User: A tyrosine sits on one helix of the target, an HTH AraC/XylS-type domain-containing protein from a Bacteroidota bacterium. How does this nanobody meet it?

Target: MKPSKHEHDLVLKAIIEHYTSTQFTAQRLAEIIGITEKRLNDICHTHFGKTPARLIQNYRIQRALEYHAEMGEENFNCILVGFDNHRRYVTALKKYRSTLKQ

Starting nanobody: QVQLQESGGGLVQPGGSLRLSCAASGSISSFNIMGWYRQAPGKQRELVAAIHSDGSTSYADSVKGRFTISRDNAKNTVYLQMNSLKPEDTAVYYCTALDNSTRTLYWGQGTQVTVSS

Folding the sequences together gives this model.
């Protein structure tokens, strides 16, 4: 079964709406849009070339970089963009930056 | 213009409880996140707890299991229930509200919490 443009748009909308919740996972994403995790994996690989977890993580990092520019480092906390601890945030940031070197 | 007013701070013995309240002058439905920061003397501010517009909650590791954040949209009020208080929890606690669209973090004036025997 091929992913559709509608399913692609539902994935993006759910991420945009829910990414700040630290309880928002790939499993929760699939639940929100009413599909299986297997189907969600298929959609994300086909349309984005990434796992759902990586797509969520990348969106969070993009928003974190904007927040650093706007509110300053002292007021930013990775919880504000959905990371539940600093170590996970730093790891995600390093991965994101490594993909930009291409 | 958003105004946030904290209340409920005070002096309490270790192991005790306090409940902080934060009343907002504008509609809290316009904020994606409301929460609490704290700052102890000589320390940097840290986020303690946050409640998101979908009702989900987030906590710093240092307070998980002891603190509970909640909100009452009808009263435009956010609460922080603090149980099993420790001397390390002594700080000024600030209510905050985050508007994602402007990426603006609004701050209350702060309320002192002192945990001392």
């Amino acid at each position: 079964m091929k992913p559709s443009k509608h399913e692609h748009d539902l994935v993006l909308k759910a991420i945009i709406e829910h990414y700040t919740s630290t309880q928002f996972t790939a499993q929760r994403l699939a639940e929100i849009i009413g599909i299986t995790e297997k189907r969600l994996n298929d959609i994300c690989h086909t349309h984005f070339g990434k796992t759902p977890a990586r797509l969520i993580q990348n969106y969070r990092i993009q928003r974190a970089l904007e927040y650093h520019a706007e509110m300053g480092e002292e007021n930013f906390n990775c919880i504000l963009v959905g990371f539940d601890n600093h170590r996970r945030y730093v790891t995600a940031l390093k991965k994101y930056r490594s993909t930009l070197k291409q | 213009q958003v105004q946030l007013q904290e209340s409920g701070g005070g002096l309490v013995q270790p192991g005790g409880s306090l409940r902080l309240s934060c009343a907002a002058s504008g509609s809290i439905s316009s904020f994606n996140i409301m929460g609490w920061y704290r700052q102890a003397p000589g320390k940097q501010r840290e986020l303690v707890a946050a409640i998101h517009s979908d009702g989900s909650t987030s906590y710093a590791d240092s307070v998980k299991g002891r603190f509970t954040i909640s909100r009452d949209n009808a009263k435009n009020t956010v609460y922080l229930q603090m149980n099993s208080l420790k001397p390390e929890d002594t700080a000024v606690y600030y209510c905050t509200a985050l508007d994602n669209s402007t990426r603006t973090l609004y701050w209350g004036q702060g309320t002192q919490v002192t945990v001392s025997s």

Advisor: All structures and binding outcomes here are computed, not measured. With each chain numbered sequentially, that tyrosine is Tyr67, which the binder's CDR3 touches. CDR2 lies by the target's Thr20 loop, and the framework meets its Asn75 and Ile79. Each mutant is compared with the baseline, the best design so far.

User: Binder His52 packs against target Thr20 and Ser21 and hydrogen-bonds to Thr20's backbone. Binder Arg103 lies against target Glu66, Tyr67 and Glu70, forming a salt bridge with Glu66. What about His52Leu with Arg103Tyr?

Advisor: Computed binding goes down sharply, and no reliable complex emerges. Either replacement could be responsible.

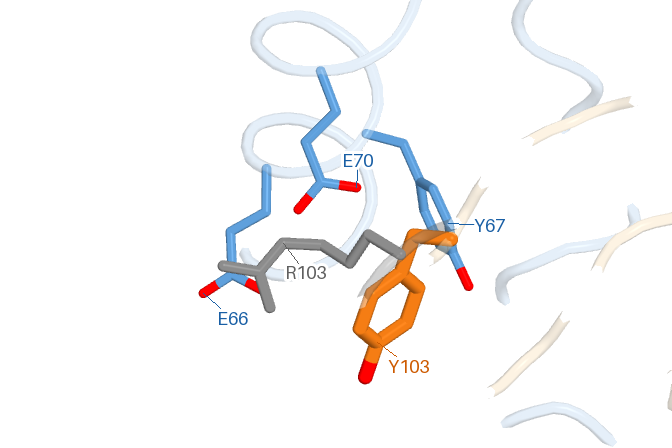
Arg103Tyr near Glu66, Tyr67 and Glu70, with the old side chain gray, the new one orange and target residues blue. In every panel, a dashed line is a polar contact in that particular model; only those that persist from model to model count as bonds in the text.

User: Ser56 in CDR2 hydrogen-bonds to target Ser21. What does Ser56Asp do?

Advisor: It is predicted to be tolerated, ranking about level, so the baseline stays. Aspartate bonds to target Ser21, Gln23 and the Thr22 backbone, perhaps only repaying the cost of shedding water from its charge.

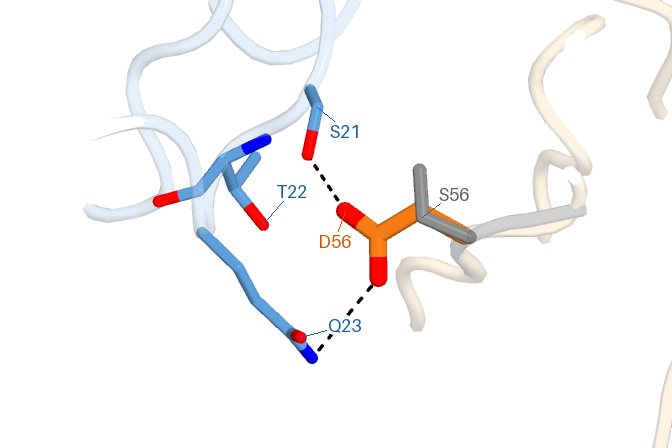
Ser56Asp beside target Ser21, Thr22 and Gln23.

User: Asp54, also in CDR2, grazes target Ser21. And Asp54Gln?

Advisor: This mutant ranks higher and becomes the baseline. Gln54 packs against target Glu17, which a neutral amide may suit better than an acid. The binder also shifts: its Ile33 leaves Thr20 for Tyr67, and its His52 trades the backbone bond at Thr20 for one at Leu80.

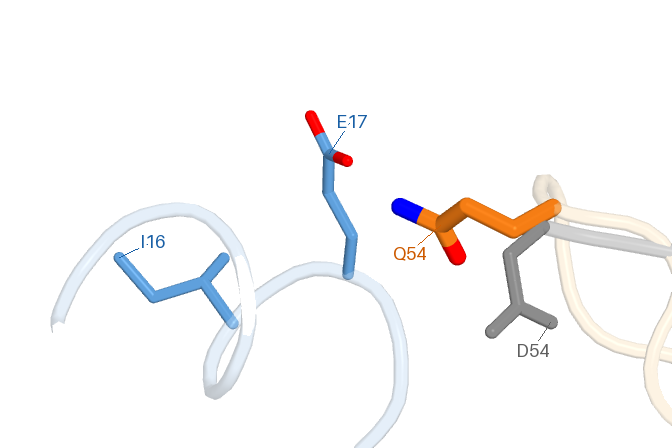
Asp54Gln near target Ile16 and Glu17, with the old binder laid onto the new pose.

User: His52 now rests against target Thr20 and Leu80. How does His52Thr fare?

Advisor: It is a far poorer predicted binder, with no dependable pose. Threonine is probably too short to span those residues.

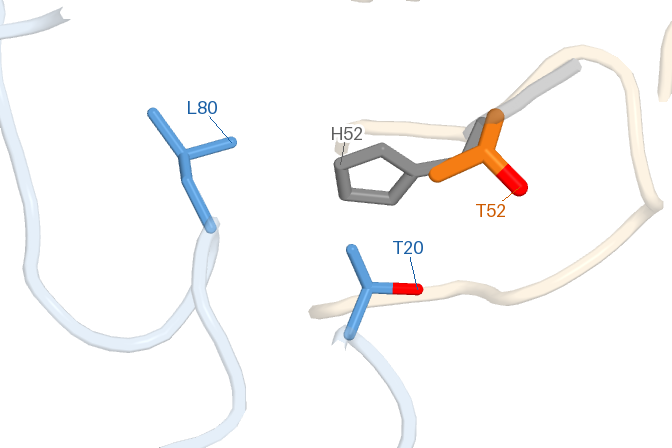
His52Thr overlaid on the earlier pose, by target Thr20 and Leu80.

User: Leu105 in CDR3 touches target Met71 and Asn75. What about Leu105Val?

Advisor: Computed binding goes down. Valine touches Tyr67 and Met71 but misses Asn75, suggesting too little reach. Salt bridges from binder Arg45 to target Glu74 and binder Arg103 to target Glu70 also disappear.

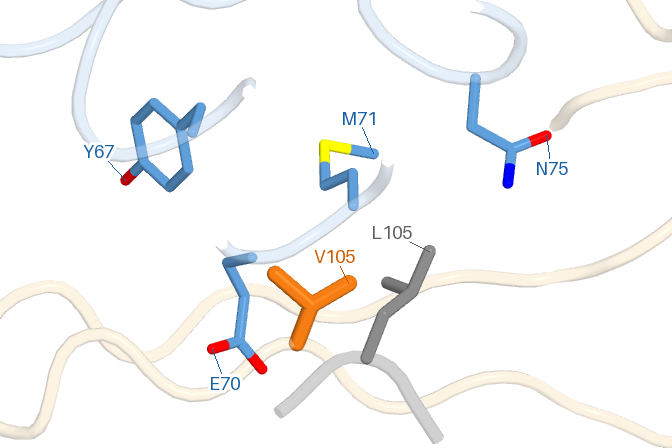
Leu105Val among target Tyr67, Glu70, Met71 and Asn75.

User: Ser56 now hydrogen-bonds to target Thr20, while Tyr59 in CDR2 brushes target Ile79. Suppose Ser56Ala comes with Tyr59Pro?

Advisor: The pair is inferior by the score. Both new residues make only glancing contact, and binder His52 loses its bond to Leu80. The missing hydroxyl or proline's backbone constraint could explain it.

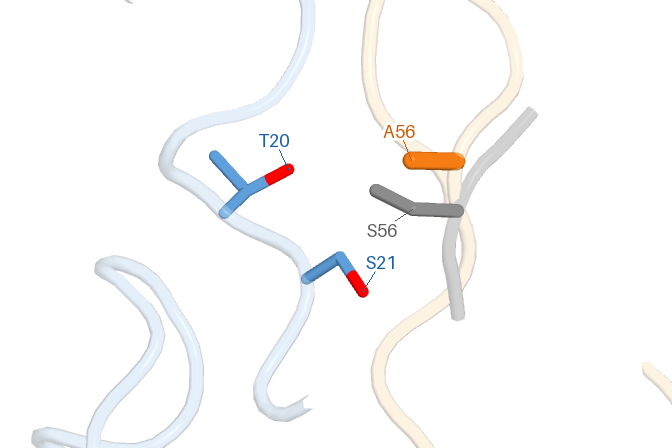
Ser56Ala beside target Thr20 and Ser21.

User: Leu98 in CDR3 lies against target Tyr67 and Met71. What happens with Leu98Met?

Advisor: It is predicted to be severely damaging, leaving no trustworthy pose. Methionine is also hydrophobic, so leucine's branched shape may matter.

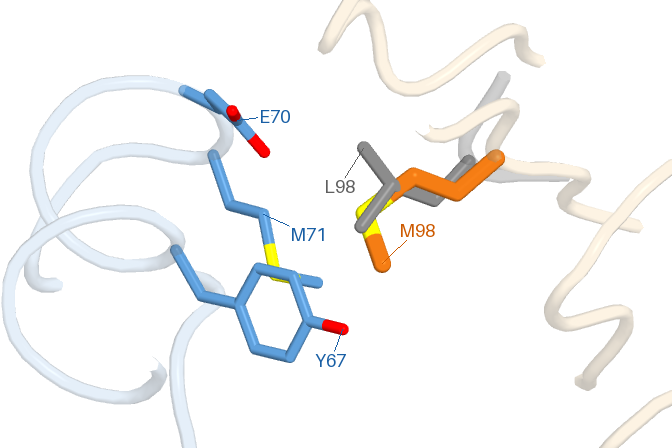
Leu98Met overlaid on the earlier pose, by target Tyr67, Glu70 and Met71.

User: And Leu105Ser, at the contact with target Met71 and Asn75?

Advisor: It ranks far lower, without a convincing complex. Small, polar serine presumably leaves Met71 uncovered.

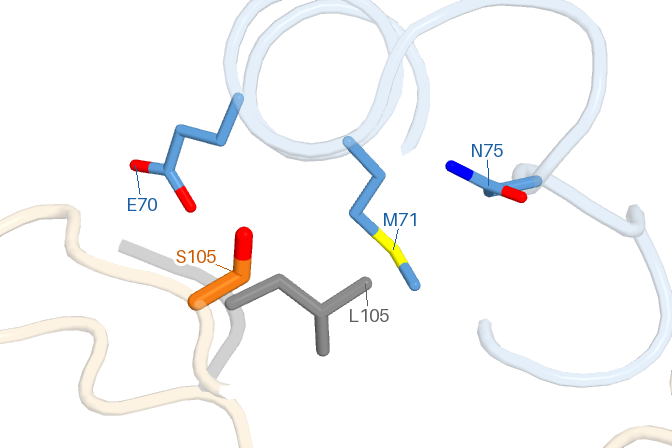
Leu105Ser near target Glu70, Met71 and Asn75.

User: What if His52Ile, facing target Thr20 and Leu80, joins Leu105Gln, facing Met71 and Asn75?

Advisor: Computed binding goes down steeply, and the placement is uncertain. Losing either the histidine ring or the hydrophobic leucine might suffice.

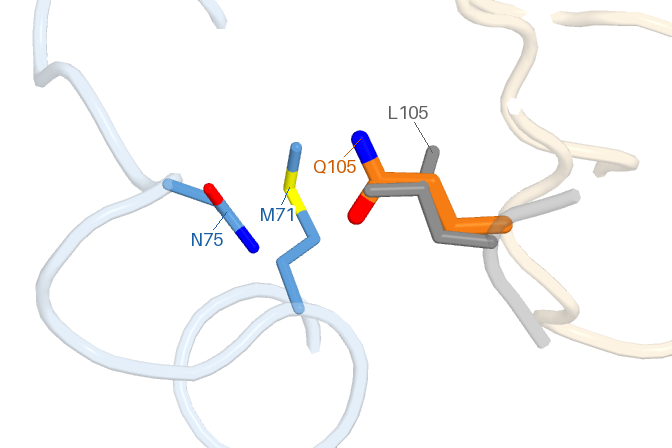
Leu105Gln by target Met71 and Asn75.

User: Ser58 in CDR2 touches target Ile79 and bonds to its backbone. How about Ser58Asn with Leu105Phe, over Met71 and Asn75?

Advisor: The combination is superior by the score, and both carry forward. Asn58 bonds to the backbones of both Thr20 and Ile79, while Phe105 keeps leucine's partners. Binder Asn32 gains a hydrogen bond to Tyr67, though the Arg45 salt bridge and His52's backbone bond are lost. The bridging amide and the broader ring are both plausible contributors, but their effects cannot be separated.

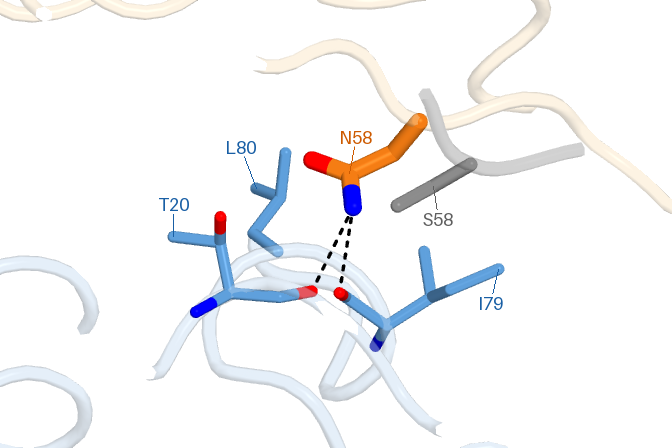
Ser58Asn among target Thr20, Ile79 and Leu80.

User: Ser56 still bonds to target Thr20, and Tyr59 skims Ile79. What do Ser56Phe and Tyr59Val give?

Advisor: They make a much poorer predicted binder. The pose moves, with Phe56 against target His18 and Ser21 and Val59 scarcely meeting Ile79. The ring may be too bulky, though valine could share the blame.

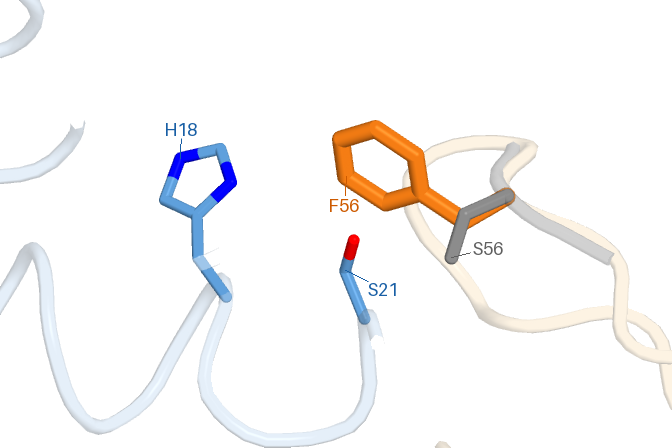
Ser56Phe near target His18 and Ser21, with the old binder laid onto the new pose.

User: In this baseline, His52 packs against target Thr20 and Leu80 without the backbone bond. How does His52Thr do here?

Advisor: Again it ranks far lower, with no reliable pose. That suggests the ring's packing matters in itself.

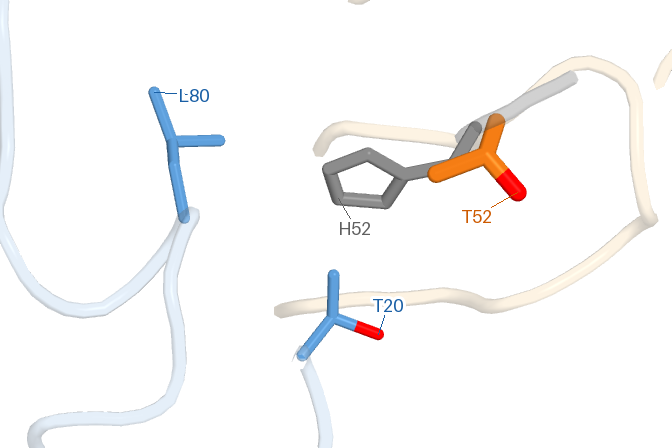
His52Thr overlaid on the earlier pose, beside target Thr20 and Leu80.

User: And His52Thr together with Ser56Asp, changing both of these contacts with target Thr20?

Advisor: Predicted damage is heavy. The binder shifts, Thr52 hardly reaches the target, and Asp56 bonds to Ser21. Binder Asn32 and Ile33 leave Tyr67, and binder Arg103 nears the like-charged target Arg63. Given its effect alone, threonine is the likelier cause.

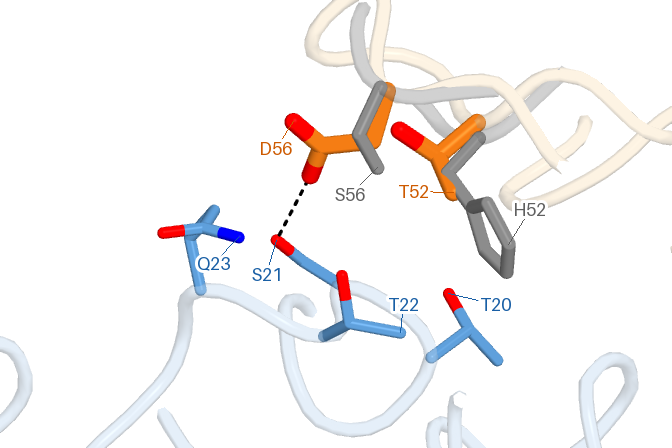
Ser56Asp and His52Thr near target Thr20 to Gln23, with the old binder laid onto the new pose.

User: Asn32 in CDR1 hydrogen-bonds to target Tyr67. What does Asn32Arg do?

Advisor: Computed binding goes up, making this the baseline. Arginine lies against Tyr67 and forms a salt bridge with target Glu70. Its long chain and charged tip seem to suit an aromatic ring beside an acid.

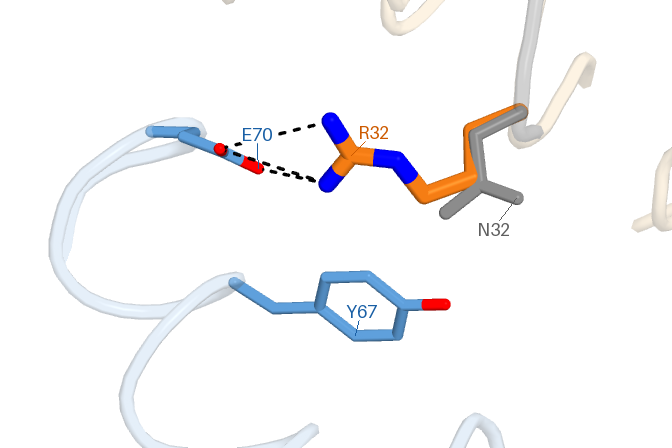
Asn32Arg with target Tyr67 and Glu70.

User: Phe105 covers target Met71 and Asn75. What about Phe105Asp?

Advisor: It is far inferior by the score and yields no credible pose. A carboxylate probably fits badly against methionine on an already acidic helix.

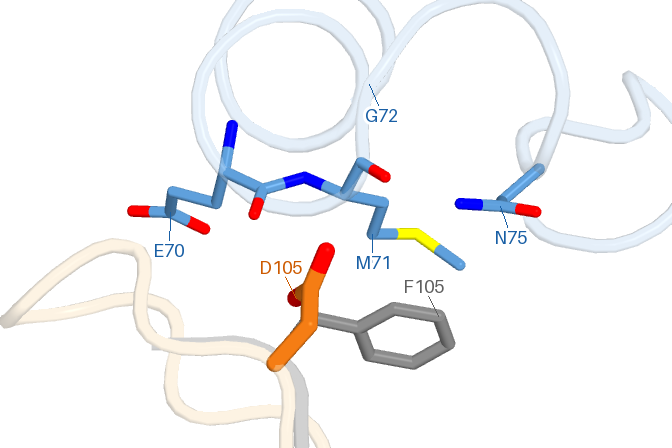
Phe105Asp overlaid on the earlier pose, by target Glu70, Met71, Gly72 and Asn75.

User: Ile33 in CDR1 leans on target Tyr67. And Ile33Ser?

Advisor: That mutant ranks lower. Serine only grazes the ring, so the likely cost is lost hydrophobic packing.

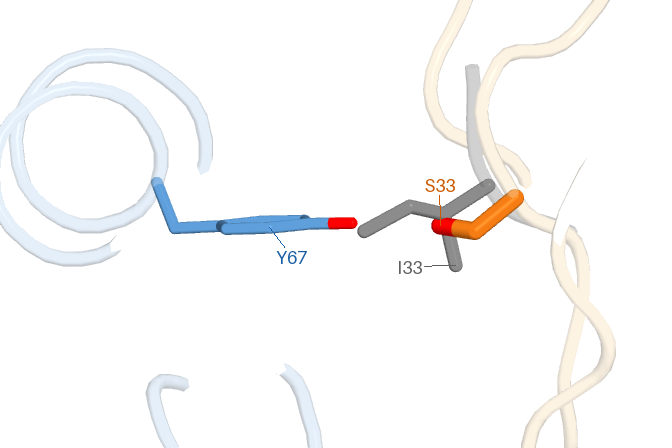
Ile33Ser beside target Tyr67.

User: Leu98 now touches target Tyr67, Glu70 and Met71. How does Leu98Lys fare?

Advisor: Computed binding goes down a long way. Lysine keeps Tyr67 and pairs with Glu70, but loses Met71, and binder Arg32 loses its own bridge to Glu70. It apparently sacrifices snug packing for a salt bridge the binder already has.

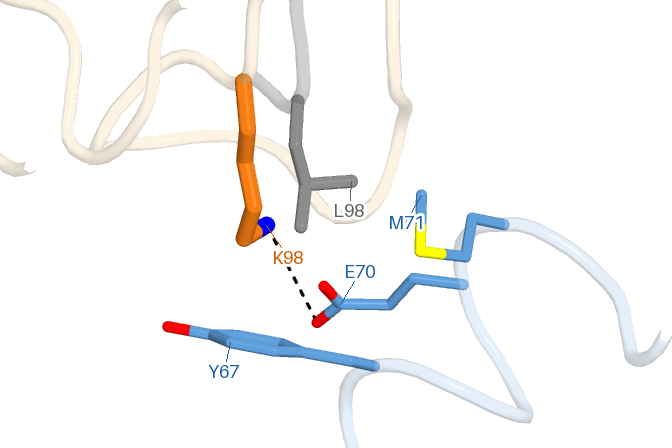
Leu98Lys among target Tyr67, Glu70 and Met71.

User: Which design is best overall?

Advisor: The one carrying Asn32Arg, Asp54Gln, Ser58Asn and Leu105Phe. It ranks far higher than the start, with a confidently modelled interface.

Final nanobody: QVQLQESGGGLVQPGGSLRLSCAASGSISSFRIMGWYRQAPGKQRELVAAIHSQGSTNYADSVKGRFTISRDNAKNTVYLQMNSLKPEDTAVYYCTALDNSTRTFYWGQGTQVTVSS

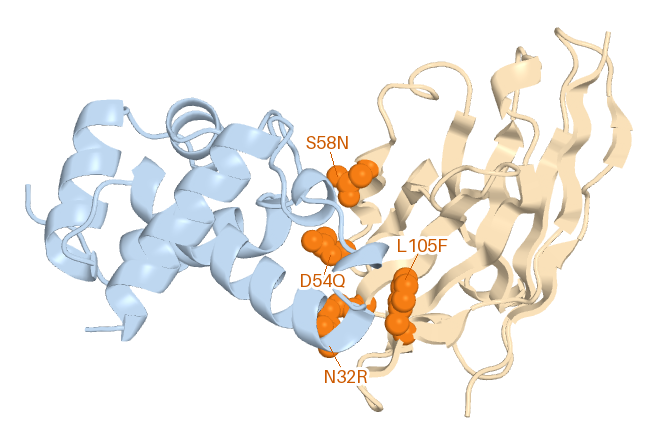
The final complex, with the target pale blue, the binder pale orange and side chains that differ from the start as orange spheres.

User: So what does this target want from a binder?

Advisor: The predictions favor hydrophobic cover for the target's Tyr67 and Met71: isoleucine at binder position 33, leucine at 98, and a large nonpolar residue such as phenylalanine at 105. Arginine at 32 adds packing and a charge partner for Glu70.

Around the target's Thr20, Ile79 and Leu80, they favor histidine at 52 and a small polar residue at 56. Glutamine is preferred to aspartate at 54, and asparagine at 58 bridges two stretches of backbone, though its benefit is seen only alongside Phe105. The binder's framework residues Tyr37, Arg45, Leu47 and Trp107 meet target Asn75, Asn77 and Leu80, but are untested.

The predictions argue against shrinking 33 or 52, putting small or charged residues at 105, and placing flexible, unbranched chains at 98, even for a new salt bridge.